Biochemist: How does a small protein grip a surface where a few greasy side chains lie among glutamates and arginines? That is the problem at this site on a type II 2-haloalkanoic acid dehalogenase from Actinomycetes.

The target is: MNLADYDALSFDCYGTLIDWETGIAAVLAPWAKEAGLGLTDEELLVAYAENEAQAVRDTPAALYSEILAEAFRRTGDRLGRPVSDEWAQRLGDSVPDWPAFDDSADALASLARDYKLVILSNVHREGFAGSNRRLGVEFDRVITAEDVKAYKPAPNHFDALDEALKEMGVPRERLLHVAQSLFHDHVPAKRHGLPSVWINRRHDRPGWGATPEPEAEYSYDLEFPDMRSFAQAARQAKG

The starting minibinder, 66 residues long, is: NPRGRPMTAPELIRYIEELQQAIRQNERALRKEPPESPAAVFLTARINYSRFLVESAARKLARVLA

Here is the predicted structure of the unmutated complex.
């Protein structure tokens, strides 16, 4: 694979560009401390993530802010301490507060010189708009779960991506998908016939963290530990 | 390149057994505590979290055996 052969990049956001684990833990940990639960941030995130996945399965057309609030309620009920409406709303509204990874803004700015940039993300429109203030680039297209009324790994985002590429005048074969999640992104990218780059931010740790383990066959064409390394390789290829 | 290697069926079975043993131990401790005491709240959360992990591991085991 040669990065110079591509004209557009599609990005997953949360886990790739934005540190959702830090963002969610910043709400869950104070709640858990108040409730006396004695669970670590990682334990809270693991329980939360399973309940988020279940909430998505139950209400696949709901806004991500609503998914967050419902997943938090389910998490509290599961742990034996109900979450108040105020706490649930706080998590639902928190997406704009989630930090970017240190390398995201500079990597995107570098990539924007040579590539069209597309977002392909499991988020609502308002939440992404808030997160994009931290990323600091103008994306050529933004495709959210709100736009397609479904969440990855459902095919809806990738179907909408095909239409966006036509509108941008980019041949499908010149698009490269860039993501951290094997389950949400690389499994469906393989099914859709798209090449992909794995941003393996857990390259130095075992397992999947709070991200769901991939259930199906997956593939990727290149692997990088972070966006900085990917952007450097892409710049060198284009140079 | 195998990255993020899933647990094997024997590993999942052993993990579930360990979690179930921890649940039984914490349930015994919980029965000795006044309701809603700080220790009862802590033990209840630990038990429920461990049960959650058992359910998650059991779903993975079912997929591996399918």
């Amino acid at each position: 694979m040669n990065l110079a052969d591509y004209d557009a990049l599609s990005f997953d956001c949360y886990g790739t560009l934005i540190d959702w684990e830090t963002g969610i833990a910043a709400v869950l940990a104070p709640w858990a401390k108040e409730a006396g639960l004695g669970l670590t941030d990682e334990e809270l995130l693991v329980a939360y993530a399973e309940n988020e996945a279940q909430a998505v399965r139950d209400t696949p057309a709901a806004l991500y802010s609503e998914i967050l609030a419902e997943a938090f309620r389910r998490t509290g009920d599961r742990l034996g301490r109900p979450v108040s409406d105020e706490w649930a709303q706080r998590l639902g509204d928190s997406v704009p507060d989630w930090p970017a990874f240190d390398d995201s803004a500079d990597a995107l700015a570098s990539l924007a010189r040579d590539y069209k940039l597309v977002i392909l993300s499991n988020v609502h429109r308002e939440g992404f708009a808030g997160s994009n203030r931290r990323l600091g680039v103008e994306f050529d297209r933004v495709i959210t779960a709100e736009d397609v009324k479904a969440y990855k790994p459902a095919p809806n985002h990738f179907d909408a991506l095909d239409e966006a590429l036509k509108e941008m005048g980019v041949p499908r074969e010149r698009l490269l998908h860039v993501a951290q999640s094997l389950f949400h992104d690389h499994v469906p990218a393989k099914r859709h016939g798209l090449p992909s780059v794995w941003i393996n931010r857990r390259h130095d740790r075992p397992g999947w963290g709070a991200t769901p383990e991939p259930e199906a066959e997956y593939s990727y064409d290149l692997e990088f530990p972070d966006m900085r390394s990917f952007a450097q390789a892409a710049r060198q290829a284009k140079g | 390149n195998p990255r993020g290697r899933p647990m094997t069926a024997p590993e999942l079975i052993r993990y579930i057994e360990e979690l179930q043993q921890a649940i039984r131990q914490n349930e015994r401790a919980l029965r000795k505590e006044p309701p809603e005491s700080p220790a009862a709240v802590f033990l209840t959360a630990r038990i429920n979290y461990s049960r959650f992990l058992v359910e998650s591991a059991a779903r993975k085991l079912a997929r591996v055996l399918a």

Structural biologist: All structures and binding effects here are computed predictions, with no experiment behind them. The binder's second helix lays A45, Y49 and F52 across a patch that includes target L37, L39, V46 and A47. Around it, binder E36, R46, E55, R59 and K60 pair with opposite charges.

Biochemist: What do R3G and Y49F do?

Structural biologist: This mutant ranks better and becomes the baseline, the design that further substitutions build on. Glycine gives up a loop salt bridge to target E223. Phenylalanine still lies against target L39, E43 and A47, though no longer L79. Shedding the hydroxyl may suit that largely nonpolar patch, but either substitution could be responsible.

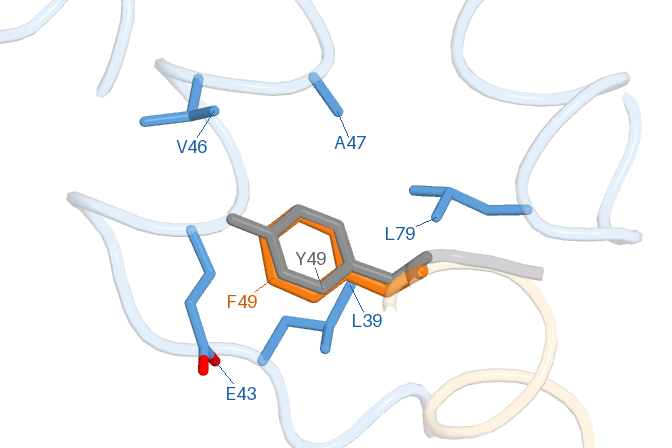
Y49F beside target L39, E43, A47 and L79, with the old side chain gray, the new one orange and target residues blue. In every panel, a dashed line is a polar contact in that particular model; the text goes by what most predictions agree on, which may be fewer bonds.

Biochemist: And G4R with V41R?

Structural biologist: Predicted binding is reduced. In the loop, R4 trades a backbone hydrogen bond with target G207 for packing and hydrogen bonds around W198, N200 and R202. On the helix, however, R41 puts a positive charge beside target R81, where valine makes a simple packing contact. Repulsion may outweigh the loop's gains.

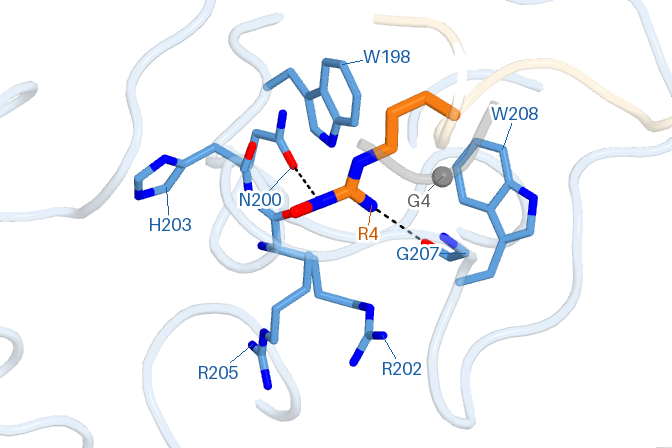
G4R among target W198, N200, R202, H203 and W208.

Biochemist: What about F49L and E55G?

Structural biologist: The mutant ranks far worse and cannot be placed reliably on the target. It removes both the ring against target L39, E43 and A47 and the salt bridge to R78. Glycine may also loosen the helix.

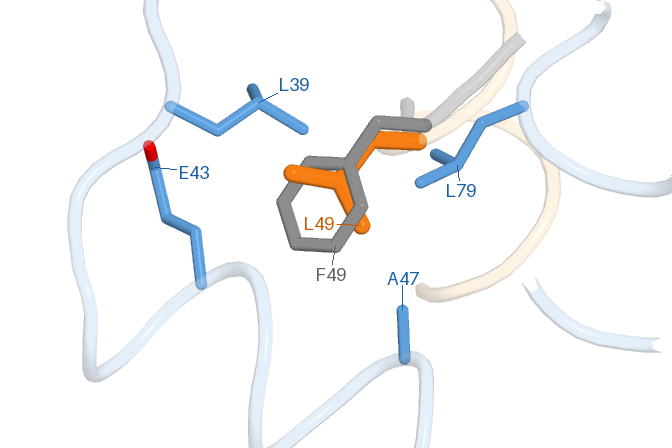
F49L near target L39, E43, A47 and L79.

Biochemist: How do P6N and A45M fare?

Structural biologist: The predicted effect is strongly negative, leaving the binding geometry uncertain. Loop residue P6 only grazes target E213, whereas A45 sits against target L37. Methionine might be too long for that space, though losing the rigid proline could matter too.

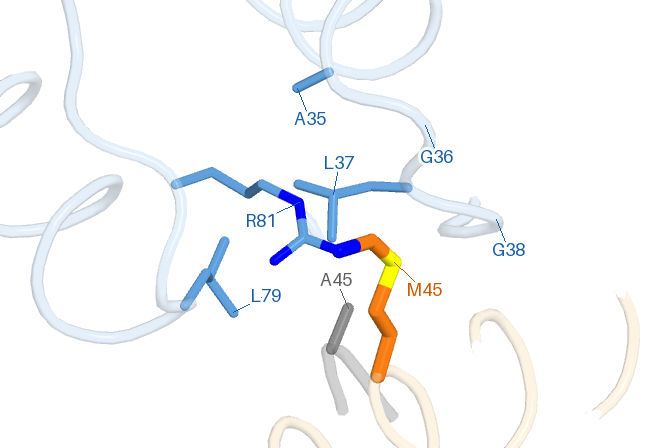
A45M near target L37, G38, L79 and R81.

Biochemist: What happens with V41I and S50N?

Structural biologist: Predicted binding is improved, and both enter the baseline. Isoleucine rests on target R81 as valine does, perhaps covering more of its hydrocarbon stem. Neither serine nor asparagine at binder position 50 makes a lasting target contact, and binder R46 loses its packing on target L39, so the contacts explain little of the gain.

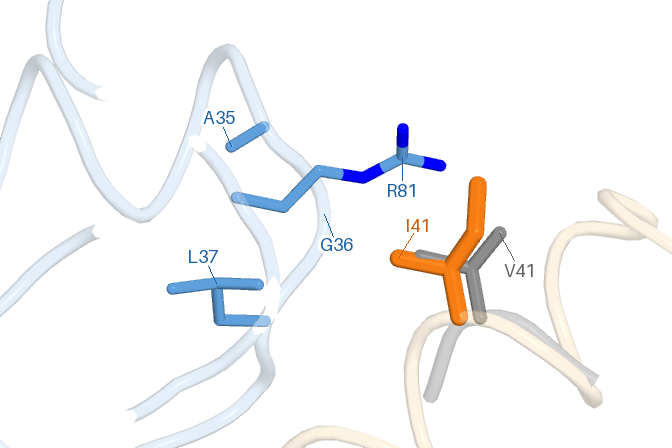
V41I beside target A35, G36, L37 and R81.

Biochemist: And R46N with R63K?

Structural biologist: That pair is computed to be very unfavorable, and no dependable complex emerges. Neutral asparagine cannot replace the salt bridge from binder R46 to target E43. Lysine keeps the charge at 63, but may not reproduce arginine's packing and pairing with target E215.

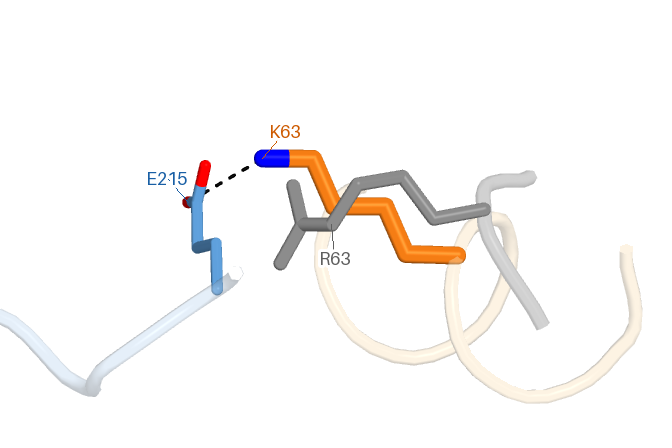
R63K next to target E215.

Biochemist: What do E36W and N48W give?

Structural biologist: A mutant that ranks far worse, with its position on the target unresolved. The binder loop loses the acid that pairs with target R81, while a bulky ring replaces the helical asparagine lying against target L79. Lost charge pairing and crowding are both plausible causes.

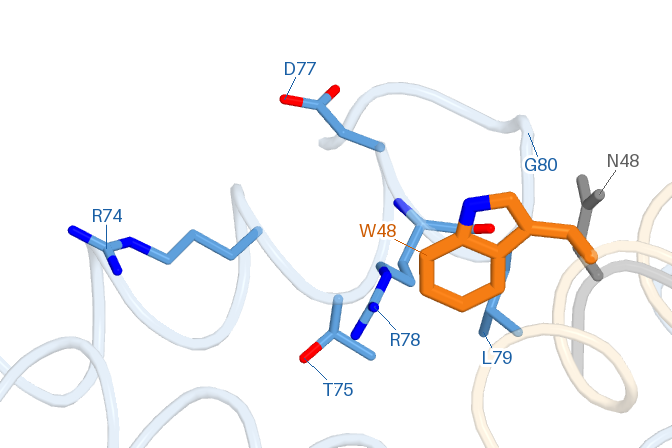
N48W laid onto the earlier design's pose, near target R78, L79 and G80.

Biochemist: How about I41Y and R59H?

Structural biologist: Predicted binding is sharply reduced, and the new contacts cannot be trusted. In the baseline, I41 leans on target R81 and R59 pairs with target E50. Histidine, shorter and mostly neutral, probably cannot sustain that pair, and tyrosine may fit poorly.

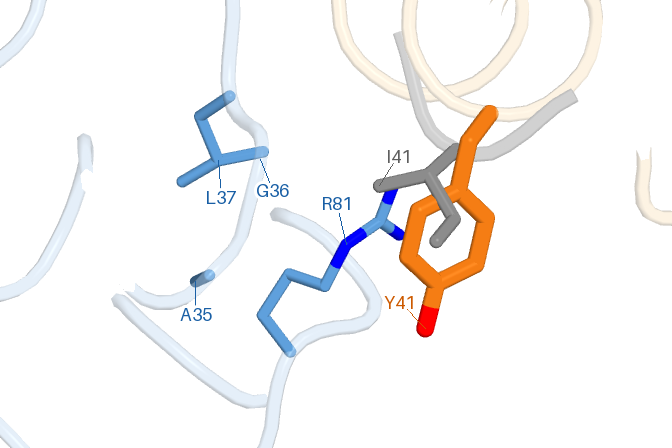
I41Y beside target A35, G36, L37 and R81.

Biochemist: What if F42I accompanies F49L?

Structural biologist: The mutant ranks far worse, without a settled binding mode. Two helix rings disappear, F42 from target G38 and F49 from the patch around target L39 and A47. Branched side chains keep the hydrophobicity but may lack the necessary shape.

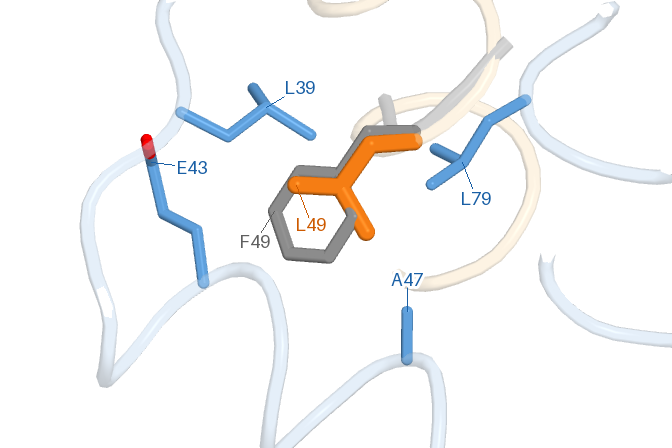
F49L with target L39, E43, A47 and L79.

Biochemist: And F42R with F49K, at those same positions?

Structural biologist: The predicted effect is negative. R42 lies along target L37 and G38, and K49 forms a salt bridge with target E43 but abandons L39 and A47. Binder F52 also loses target V46. Neither the new charge pair nor added contacts from the binder's N-terminal loop seem to repay the lost nonpolar packing.

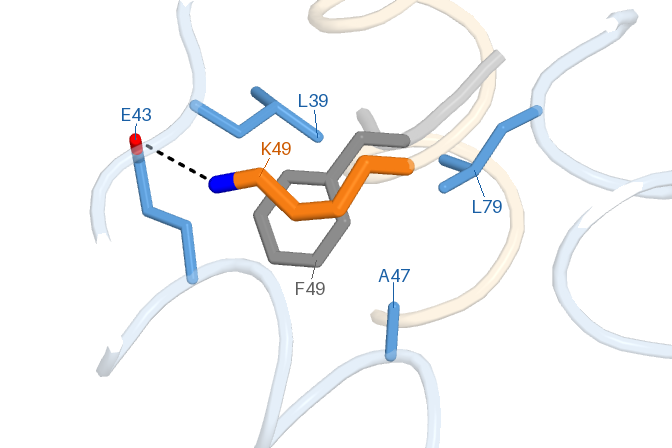
F49K among target L39, E43, A47 and L79.

Biochemist: What comes of G3P and R51K?

Structural biologist: Predicted binding is essentially unchanged, so the baseline stays. Loop position 3 goes from brushing target G207 and W208 to brushing R205. On the helix, R51 has no steady partner and K51 merely skims target R78, which fits a peripheral role for both sites.

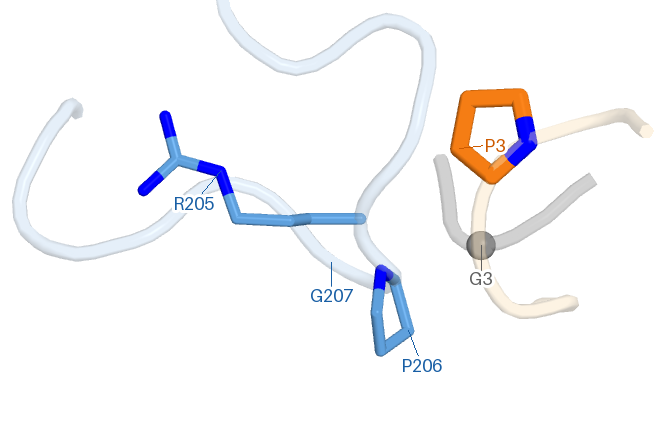
G3P near target R205, P206 and G207.

Biochemist: How about F52R with R63N?

Structural biologist: They are computed to be highly unfavorable, with no credible docking arrangement. Binder F52 spans target V46, A47, E50 and R78, so arginine would bring charge onto nonpolar surface and near another arginine. Asparagine at 63 also forfeits the salt bridge to target E215.

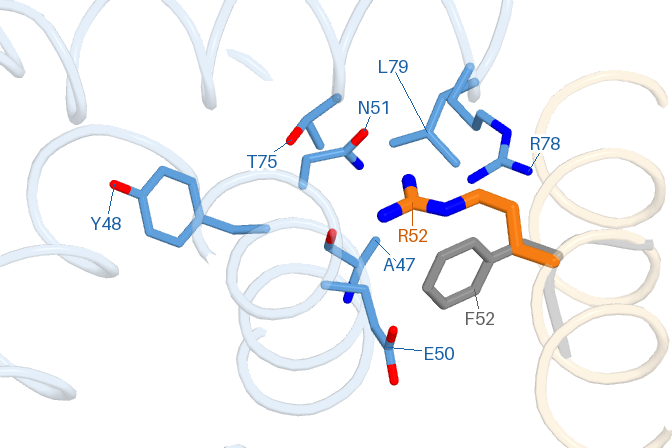
F52R laid onto the earlier design's pose, near target A47, E50, R78 and L79.

Biochemist: What does pairing F42L with F49L do?

Structural biologist: The mutant ranks worse, and the binder shifts. L42 reaches target L39 as well as G38, while L49 keeps only target E43 and A47. New contacts appear, including a hydrogen bond from binder S56 to target E50, but binder E36, A45 and F52 lose target R81, L37 and V46, respectively. Every mutant with leucine at 49 falls behind, suggesting that the ring matters, although none isolates it.

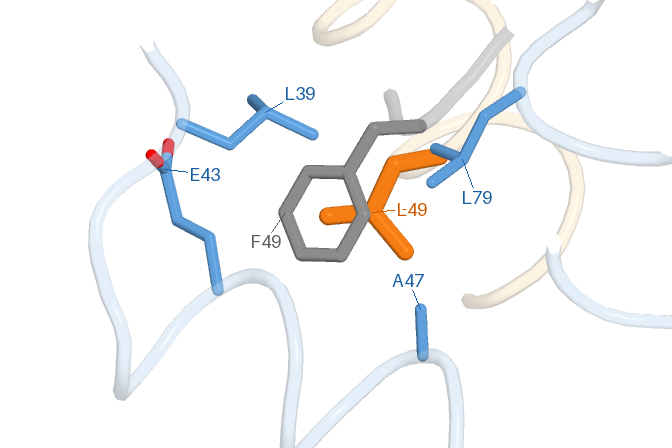
F49L alongside target L39, E43, A47 and L79.

Biochemist: And T44W plus R46W?

Structural biologist: Predicted binding is greatly reduced, and where the binder sits becomes unclear. T44 hardly reaches target L79, but R46 supplies the salt bridge to target E43. Tryptophan cannot replace that bond, and two large rings may obstruct the helix's approach.

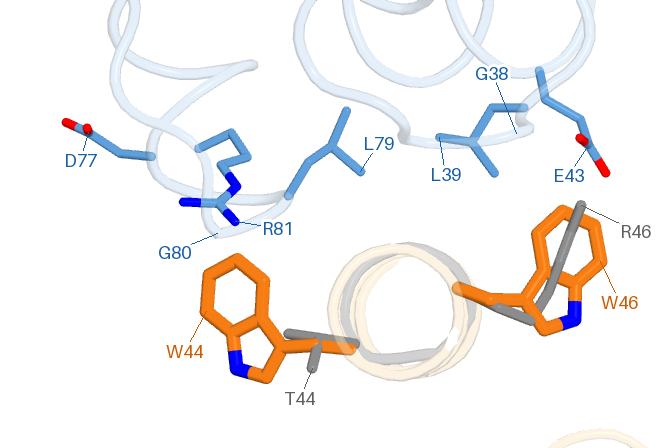
R46W and T44W laid onto the earlier design's pose, near target L39, E43, L79 and R81.

Biochemist: What about A45T and E55Y?

Structural biologist: The predicted effect is large and negative, with no trustworthy placement. Threonine brings a polar, branched group where alanine meets target L37, and tyrosine removes the charge that pairs with target R78. Either could disrupt the fit.

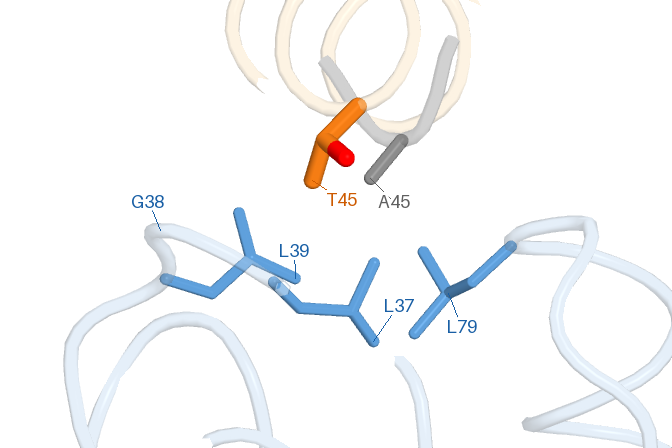
A45T beside target L37, G38, L39 and L79.

Biochemist: How do F42A and S56M fare?

Structural biologist: This mutant ranks far better and becomes the baseline. Alanine gives up the ring's packing on target G38 and only brushes G36 and L37. Position 56 exchanges a glancing contact with target E50 for one with V46. These contacts don't explain so large a gain. A small residue may sit more easily by the target loop, and both newcomers favor helices, but their contributions cannot be separated.

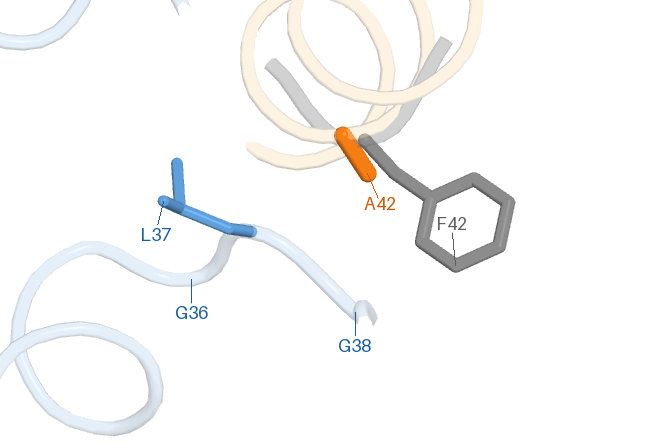
F42A next to target G36, L37 and G38.

Biochemist: What happens with A42G and L53F?

Structural biologist: The pair is computed to be unfavorable. Glycine, like alanine, skims target G36 and L37. F53 settles on target V46 and A47, where leucine scarcely reaches V46, and binder N48 gains a hydrogen bond to the target backbone. However, binder F52 loses target V46 and R59 loses its bridge to target E50. The new ring may displace its neighbors, or glycine may weaken the helix.

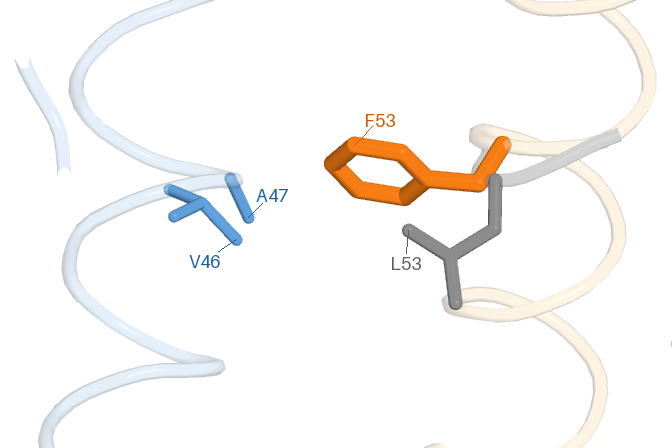
L53F beside target V46 and A47.

Biochemist: And N26D with A42P?

Structural biologist: That mutant ranks worse. Position 26, on the first helix, has no steady target contact either way. Proline stays in light contact with the target loop, and binder I41 and N48 gain contacts, but E36 and R46 lose their salt bridges to target R81 and E43. R46 also loses a hydrogen bond to the target G38 backbone. Proline may distort this end of the helix.

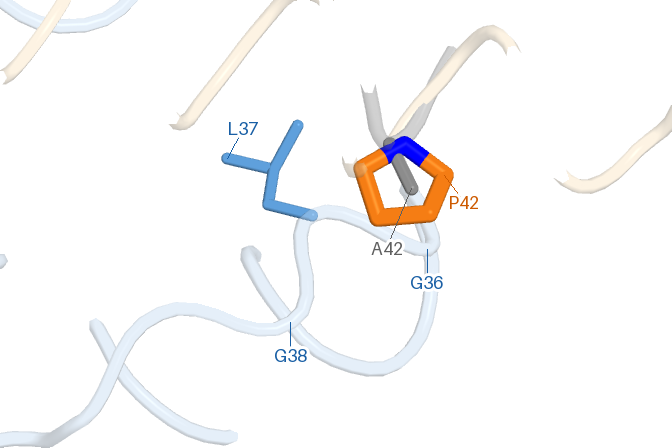
A42P near target G36, L37 and G38.

Biochemist: Which design comes out best overall?

Structural biologist: The one carrying R3G, V41I, F42A, Y49F, S50N and S56M, which ranks far better than the start and has a confidently predicted interface.

Its sequence is: NPGGRPMTAPELIRYIEELQQAIRQNERALRKEPPESPAAIALTARINFNRFLVEMAARKLARVLA

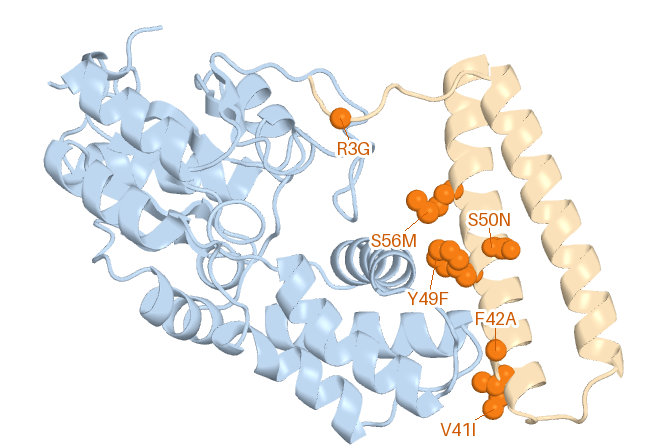
The whole final complex, with the target pale blue, the binder pale orange and side chains that differ from the start as orange spheres.

Biochemist: So what does this target want from a binder?

Structural biologist: The predictions favor a helix with an aromatic center: F49 on target L39, E43, V46 and A47, and F52 on target V46, A47, E50 and R78. Beside them, small A45 meets target L37, aliphatic I41 meets target R81, and N48 rests on target L79 while hydrogen bonding to the R78 backbone. Complementary charges surround this core, with binder E36 and E55 pairing with target R81 and R78, and binder R46, R59, K60 and R63 with target E43, E50, E213 and E215, respectively. Alanine at 42 together with methionine at 56 is also favored.

Because the substitutions come in pairs, rules for single positions remain inferences. Still, the predictions argue against replacing the central rings, removing the surrounding salt bridges, facing target R81 with a positive charge, enlarging positions 45 or 48, or putting glycine or proline into the binding helix.